Student: The target is a Fic/DOC family protein from Campylobacter.

Target sequence: MKESNEELFKKLIADNKLGIKDEKLFDKESRKYTLVRTKEIIKTPIKGNFDYQHLKNIHKYIFQDVFRWAGKDRNDMKIYGFMSKENSVFCAGEYIPKEAEKIFTNLENQNYFKDCKDLNHFAKNISNFMSDLNALHPFREGKQLEHKFYKIR

Starting minibinder: MNEERVIAILKAFGLVVENIDVIDELFDEEEDPEKLKEFEEMYDELDDDDKEILVISYRLYRAKQE

Folding the sequences together gives this model.
Amino acid sequence: MKESNEELFKKLIADNKLGIKDEKLFDKESRKYTLVRTKEIIKTPIKGNFDYQHLKNIHKYIFQDVFRWAGKDRNDMKIYGFMSKENSVFCAGEYIPKEAEKIFTNLENQNYFKDCKDLNHFAKNISNFMSDLNALHPFREGKQLEHKFYKIR
Amino acid sequence: MNEERVIAILKAFGLVVENIDVIDELFDEEEDPEKLKEFEEMYDELDDDDKEILVISYRLYRAKQE
Repeated sequence: MKESNEELFKKLIADNKLGIKDEKLFDKESRKYTLVRTKEIIKTPIKGNFDYQHLKNIHKYIFQDVFRWAGKDRNDMKIYGFMSKENSVFCAGEYIPKEAEKIFTNLENQNYFKDCKDLNHFAKNISNFMSDLNALHPFREGKQLEHKFYKIR
Repeated sequence: MNEERVIAILKAFGLVVENIDVIDELFDEEEDPEKLKEFEEMYDELDDDDKEILVISYRLYRAKQE
């Protein structure tokens, strides 16, 4: 690909379903749509087996009004290499399937936290799960202009 | 840092869990506008990727309650 990363990100941001090119306005308006969908799915859940596909289906539902790629991770979109934002380095797109499998197999091995005694024990386990998913960072965001990509050999 | 984002998700998660019996009041401005405003402010702190993490985490909590 001969385009700069900045040019590529501009094209990807411009291809949102809201038709908003200004990043700050897009972020503000998109939050209104995702709030509605989040409320809906909290009240009437999508059925699933708490595997990675279940997470992708949740993402699809939340972002269906905002992104054409809702439910598709960076690997699905063939966006490869390590991605970073601020001080965090996220999973390389090539390895998302393998790393997602590890995270959700670990969840299964912990019996989906059903054995936790109380909310404090649940919160400790769920925070580790949240941290793993945040580091995986499988989906694109509308604000990815500062992302850096590094080849994997 | 991932820690700050995890803390934001945990705050939003806690608010939903604390209102589990009256979840409609959390999301219904006519019933309790202060609860709705509090949730919206916490939700606005979430990055896009945090939103599906919030939802699947809440589903794990609900599945435990059965």

Tutor: Every structure and binding change here comes from a computer model, not from measurement.

Student: I can only afford variants that improve binding. Does M to E at position 1, with E to F at position 40, qualify?

Tutor: It doesn't; predicted binding falls far below the starting design, our reference. The binder's M1, in a loop, only grazes target S88, while E40 in helix 3 rests against target L35. The variant has no reliable placement, so its contacts can't explain the drop.

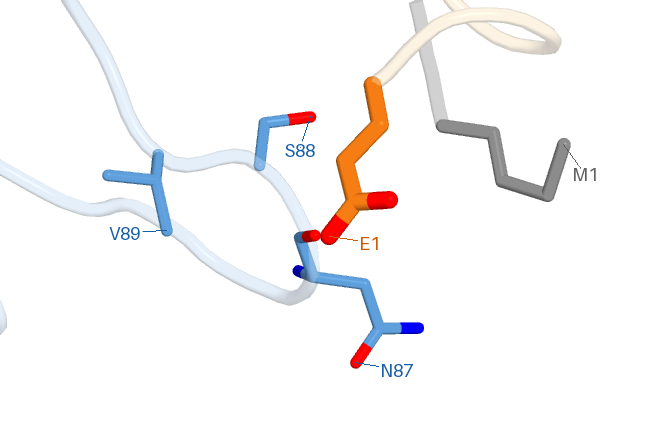
M to E at position 1, overlaid on the reference pose near target N87, S88 and V89, with the old side chain gray, the new orange and target residues blue. These views use one predicted model apiece and draw its polar contacts as dashes; the text counts only contacts that most of the models share.

Student: What do Y to D at position 43 and E to A at position 52 do to affinity?

Tutor: They reduce it, in the prediction. Binder Y43, in helix 3, hydrogen-bonds to target T34 and T38 and lies against L35, whereas the short aspartate just brushes R31 and L35. In helix 4, E52 meets target L55, H59 and F139, but alanine keeps only H59. Either loss could matter.

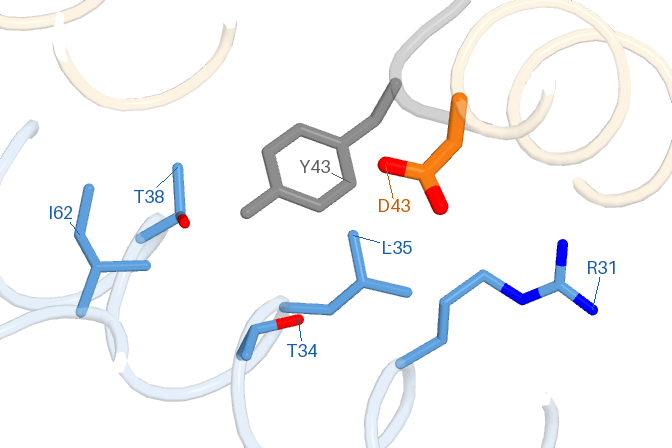
Y to D at position 43, with target R31, T34, L35 and T38.

Student: Is the interaction likely to be reinforced by Y to Q at position 43 and E to Q at position 66?

Tutor: No, it is predicted to be badly undermined, with no dependable pose. The binder's terminal E66 has no stable contact to lose, so I suspect position 43. Glutamine can hydrogen-bond but lacks the ring that covers target T34, L35 and T38.

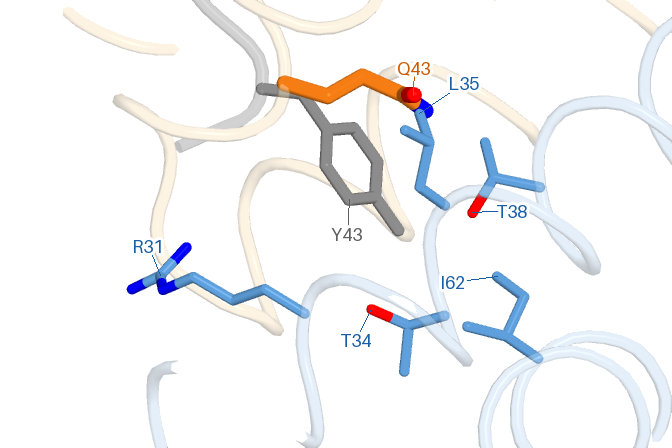
Y to Q at position 43, overlaid on the reference pose by target T34, L35 and T38.

Student: What is the expected affinity change for V to P at position 6 with Y to K at position 43?

Tutor: A large predicted decrease, and the placement is uncertain. Binder V6 sits against target S127, M130 and S131, and proline there could disrupt helix 1. Lysine also gives up Y43's ring and hydroxyl. Either might be responsible.

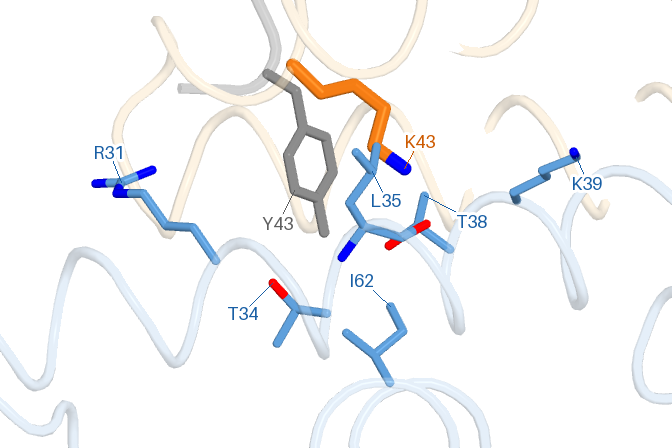
Y to K at position 43, overlaid on the reference pose by target R31, T34, L35 and T38.

Student: Rate D to E at position 44, with K to E at position 64, as positive, negative or null for affinity.

Tutor: Strongly negative, by prediction, with no trustworthy pose. Binder D44, in helix 3, hydrogen-bonds through its backbone to target R31. K64, in helix 4, lies along target K114, C116 and F122 and bonds to C116's backbone. Glutamate is shorter and oppositely charged, so it may not replace that lysine.

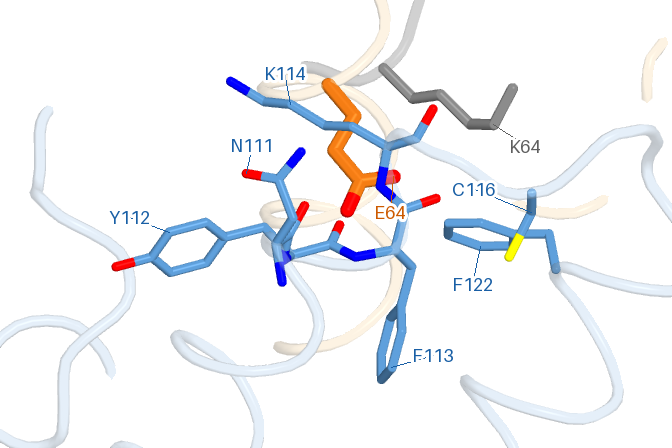
K to E at position 64, overlaid on the reference pose by target K114, C116 and F122.

Student: Do D to S at position 50 and A to G at position 63 qualify as an improvement?

Tutor: They don't; modelled binding drops steeply and no clear pose emerges. Binder D50 hardly reaches target N134, while A63 touches target F50. Glycine removes that methyl group and may loosen helix 4, where both swaps sit.

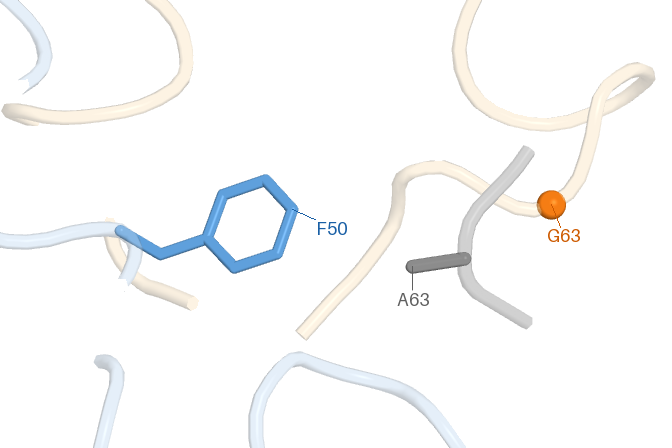
A to G at position 63, overlaid on the reference pose beside target F50.

Student: How do F to Y at position 27 and E to M at position 40 affect affinity?

Tutor: They sharply reduce predicted affinity and leave the placement unresolved. Binder F27, in helix 2, nestles among target K39, I42 and K43, where an added hydroxyl might fit poorly. Methionine also removes E40's charge beside target L35, so the cause stays open.

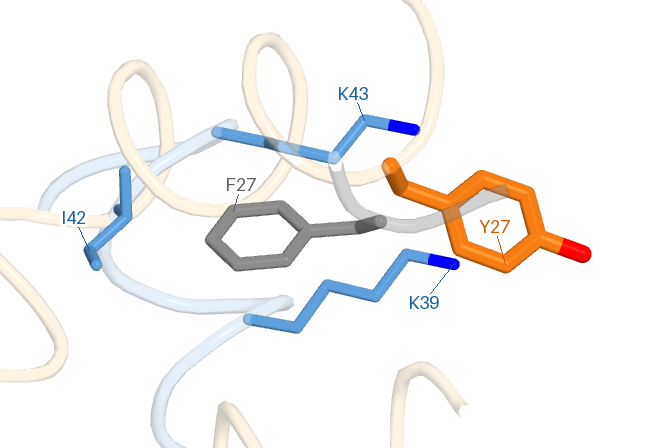
F to Y at position 27, overlaid on the reference pose by target K39, I42 and K43.

Student: Would R to Q at position 5 and I to Q at position 56 reinforce the interaction?

Tutor: No, they likely undermine it severely, and the model finds no convincing pose. Binder R5, in helix 1, touches target N134 and sits near the similarly charged K85. I56, in helix 4, contacts target L55, I58, F104 and F129. Burying a polar amide among those hydrophobic groups is plausibly the greater cost.

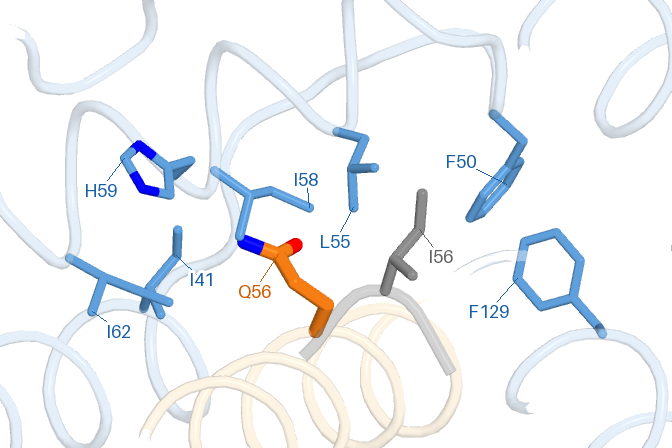
I to Q at position 56, overlaid on the reference pose by target L55, I58 and F129.

Student: What change should I expect from E to A at position 3 and E to T at position 52?

Tutor: An increase in predicted affinity, so this becomes the reference. Binder position 3, in helix 1, has no lasting contact either way. T52 keeps target L55 and H59 and trades F139 for I58. A compact, uncharged side chain may suit that largely hydrophobic patch, though this step doesn't isolate it.

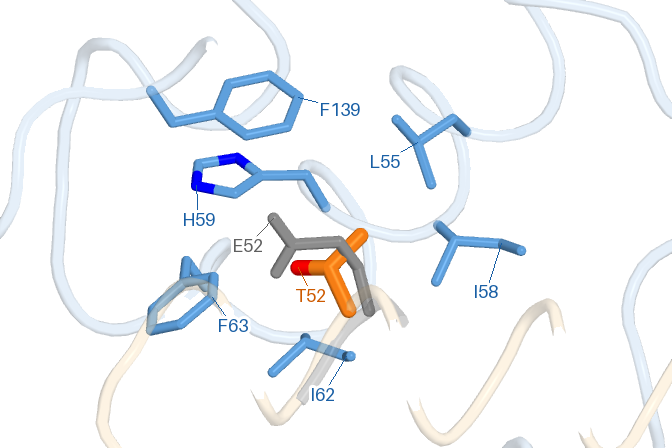
E to T at position 52, with target L55, I58, H59 and F139.

Student: How do you rate D to E at position 47 with Y to S at position 61?

Tutor: Very negative, most likely, against the new reference. In the binder's loop before helix 4, E47 keeps D47's salt bridge to target K85 and stays near the negative E141. In helix 4, Y61 covers target L119 and F122, but serine reaches only F122. Losing the ring may contribute, and binder N2 also loses its hydrogen bond to target S88.

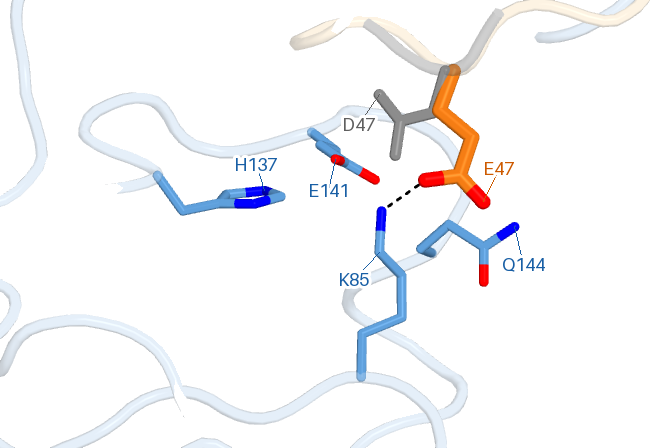
D to E at position 47, with target K85, H137 and E141.

Student: Are D to S at position 47 and Y to H at position 58 worth my budget?

Tutor: They aren't; computed binding goes far down. Serine gives up the salt bridge to target K85. Binder Y58, in helix 4, leans on target I42, which the smaller histidine scarcely reaches. Both losses could contribute, and a new bridge from binder D44 to target R31 doesn't compensate.

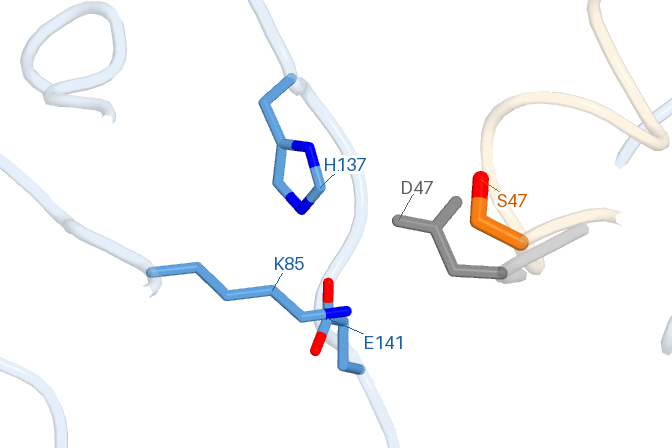
D to S at position 47, with target K85, H137 and E141.

Student: What happens to affinity with F to Y at position 39 and D to E at position 47?

Tutor: The prediction is a large reduction. Binder F39, in helix 3, rests on target L35, and tyrosine loses that contact. E47 still pairs with target K85 and now touches Q144. Binder N2 again lets go of target S88, as with every swap at 47, so the loop may help position helix 1.

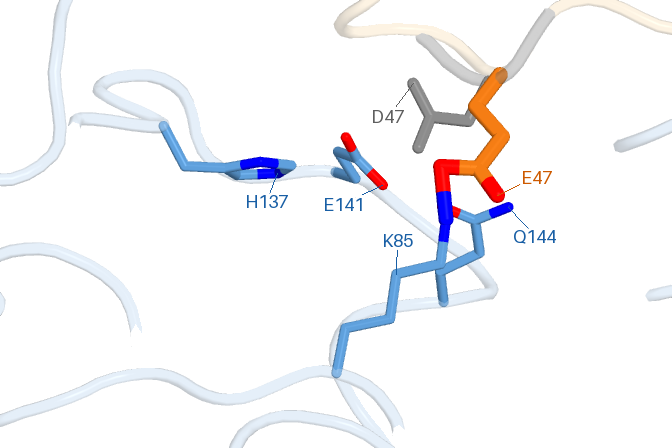
D to E at position 47, with target K85, E141 and Q144.

Student: Is the interaction likely to be strengthened by I to P at position 23 and L to A at position 60?

Tutor: No, it is expected to be much weaker, with no settled pose. Binder I23 contacts target I42 and K43, and proline could distort helix 2. L60, in helix 4, fills a pocket of target F50, L107, Y112, F113, I126 and F129, which alanine would probably leave partly empty.

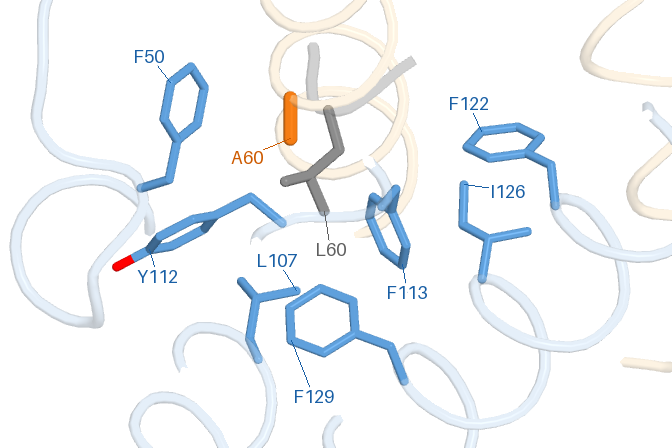
L to A at position 60, with target F50, L107, I126 and F129.

Student: What is the expected change for T to A at position 52 with R to A at position 59?

Tutor: A predicted decrease. Binder A52 holds target H59 but loses L55 and I58. Also in helix 4, R59 spans target P45 and F50, whereas alanine reaches only F50. Both replacements seem too small to cover those surfaces.

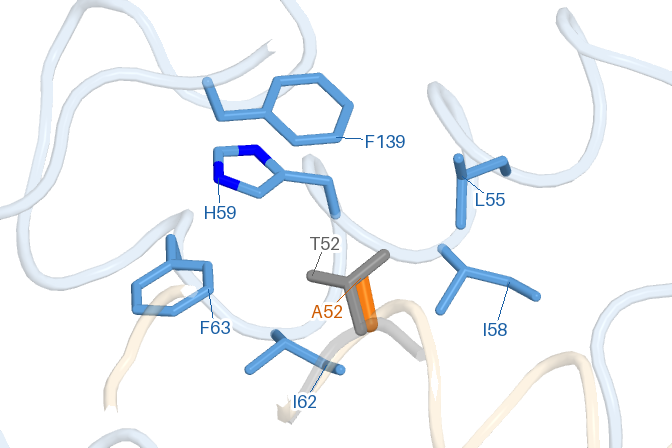
T to A at position 52, with target L55, I58 and H59.

Student: Rate N to I at position 2 together with K to R at position 51.

Tutor: Negative, according to the model. Near the binder's N-terminus, I2 exchanges N2's hydrogen bond to target S88 for packing against S131 and A135. In helix 4, R51 keeps K51's bond to target T34 but presses against target R31. The lost bond or the neighboring positive charges could explain it.

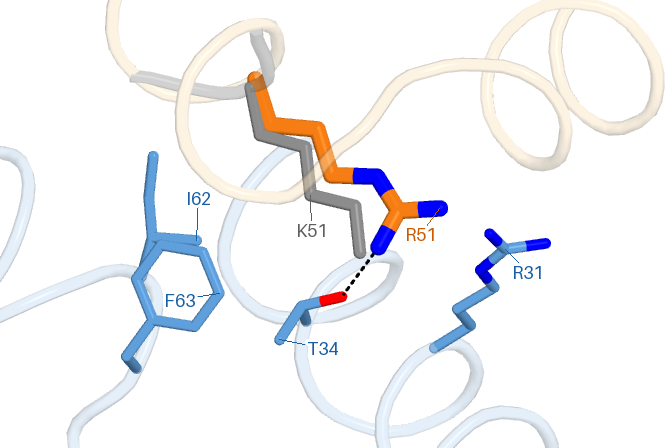
K to R at position 51, with target R31 and T34.

Student: Does L to R at position 60, with A to S at position 63, make the cut?

Tutor: It doesn't; predicted binding goes far down and the pose is unreliable. Arginine would bring a charge into the hydrophobic pocket that binder L60 fills, which is probably costly. Serine also adds polarity where A63 meets target F50.

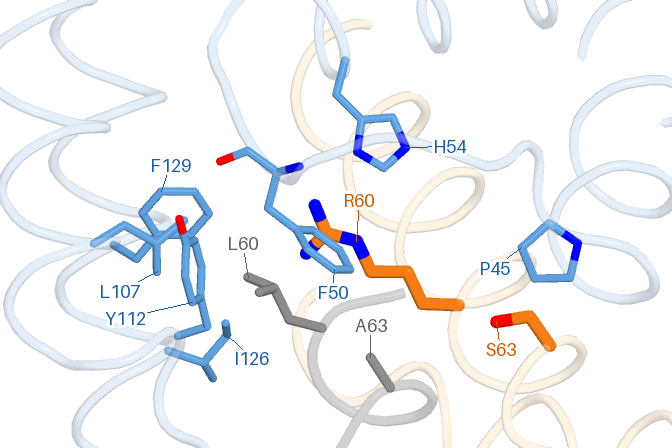
L to R at position 60 and A to S at position 63, overlaid on the reference pose by target F50, L107 and F129.

Student: What do D to L at position 49 and L to I at position 60 do to affinity?

Tutor: They raise it, in the prediction, making this the reference. Early in helix 4, binder D49 touches target H137, while leucine also covers P138 and F139. I60 keeps target F50, L107 and F129, gaining F122 but losing Y112, F113 and I126. Broader hydrophobic contact at 49 may help, but the swaps can't be credited separately.

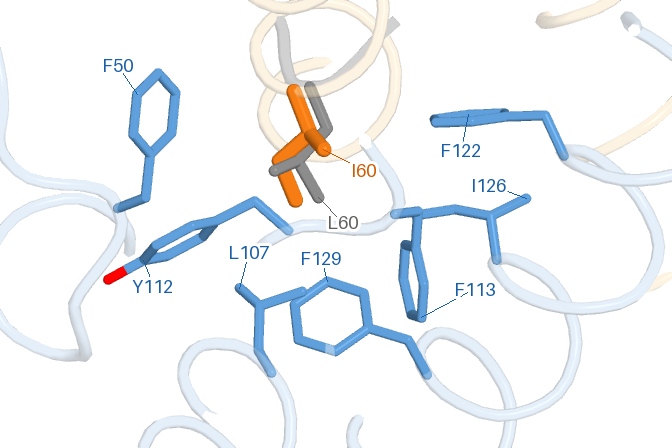
L to I at position 60, with target F50, L107, F122 and F129.

Student: Are E to Y at position 40 and R to Q at position 59 likely to reinforce the interaction?

Tutor: No, the model suggests they undermine it. Binder Y40 keeps target L35 but loses the salt bridge E40 now makes with K39. Q59 retains target P45 and F50 and adds hydrogen bonds to H54 and I46's backbone. However, the binder shifts and its V6 leaves target S127 and M130, which may outweigh those gains.

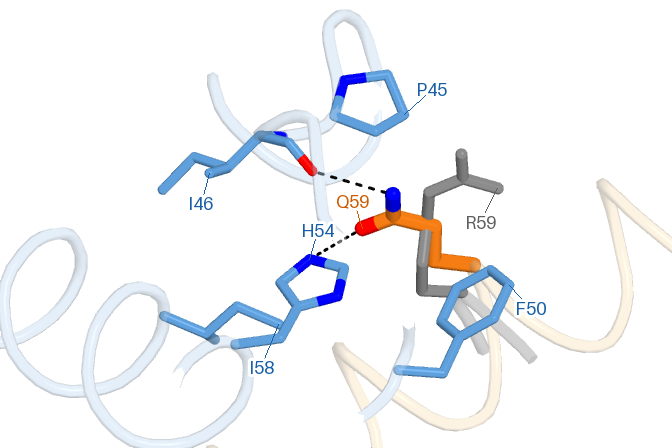
R to Q at position 59, with target P45, I46, F50 and H54.

Student: Which design comes out best?

Tutor: The one carrying E to A at position 3, D to L at position 49, E to T at position 52 and L to I at position 60. It is predicted to bind far better than the start, with a confidently modelled interface.

Its sequence is: MNAERVIAILKAFGLVVENIDVIDELFDEEEDPEKLKEFEEMYDELDDLDKTILVISYRIYRAKQE

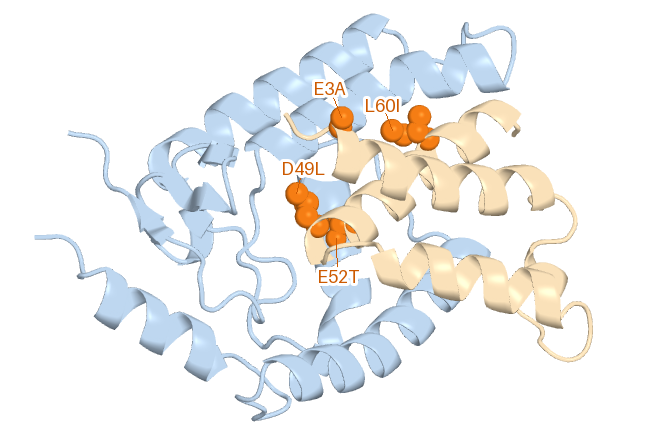
The final complex, with the target pale blue, the binder pale orange and side chains that differ from the start as orange spheres.

Student: So what does this target want from a binder?

Tutor: The predictions favor a largely hydrophobic face on helix 4: leucine at 49 against target H137 through F139, compact threonine at 52 and isoleucine at 56 by target L55 and I58, and a branched hydrophobic residue at 60 among target F50, L107 and F129.

Around that core, they favor keeping the binder's aromatic F27, F39, Y43, Y58 and Y61, with Y43 also bonding to target T34 and T38, and V6 against target M130. Charges fit at the edges: binder E40 with target K39, D47 with K85, R59 over P45, and K64 by C116's backbone.

Because every step pairs swaps, these preferences are inferences. They argue against proline or glycine in the helices, polar or charged groups at 56 and 60, alanine at 52, 59 or 60, and replacing Y43.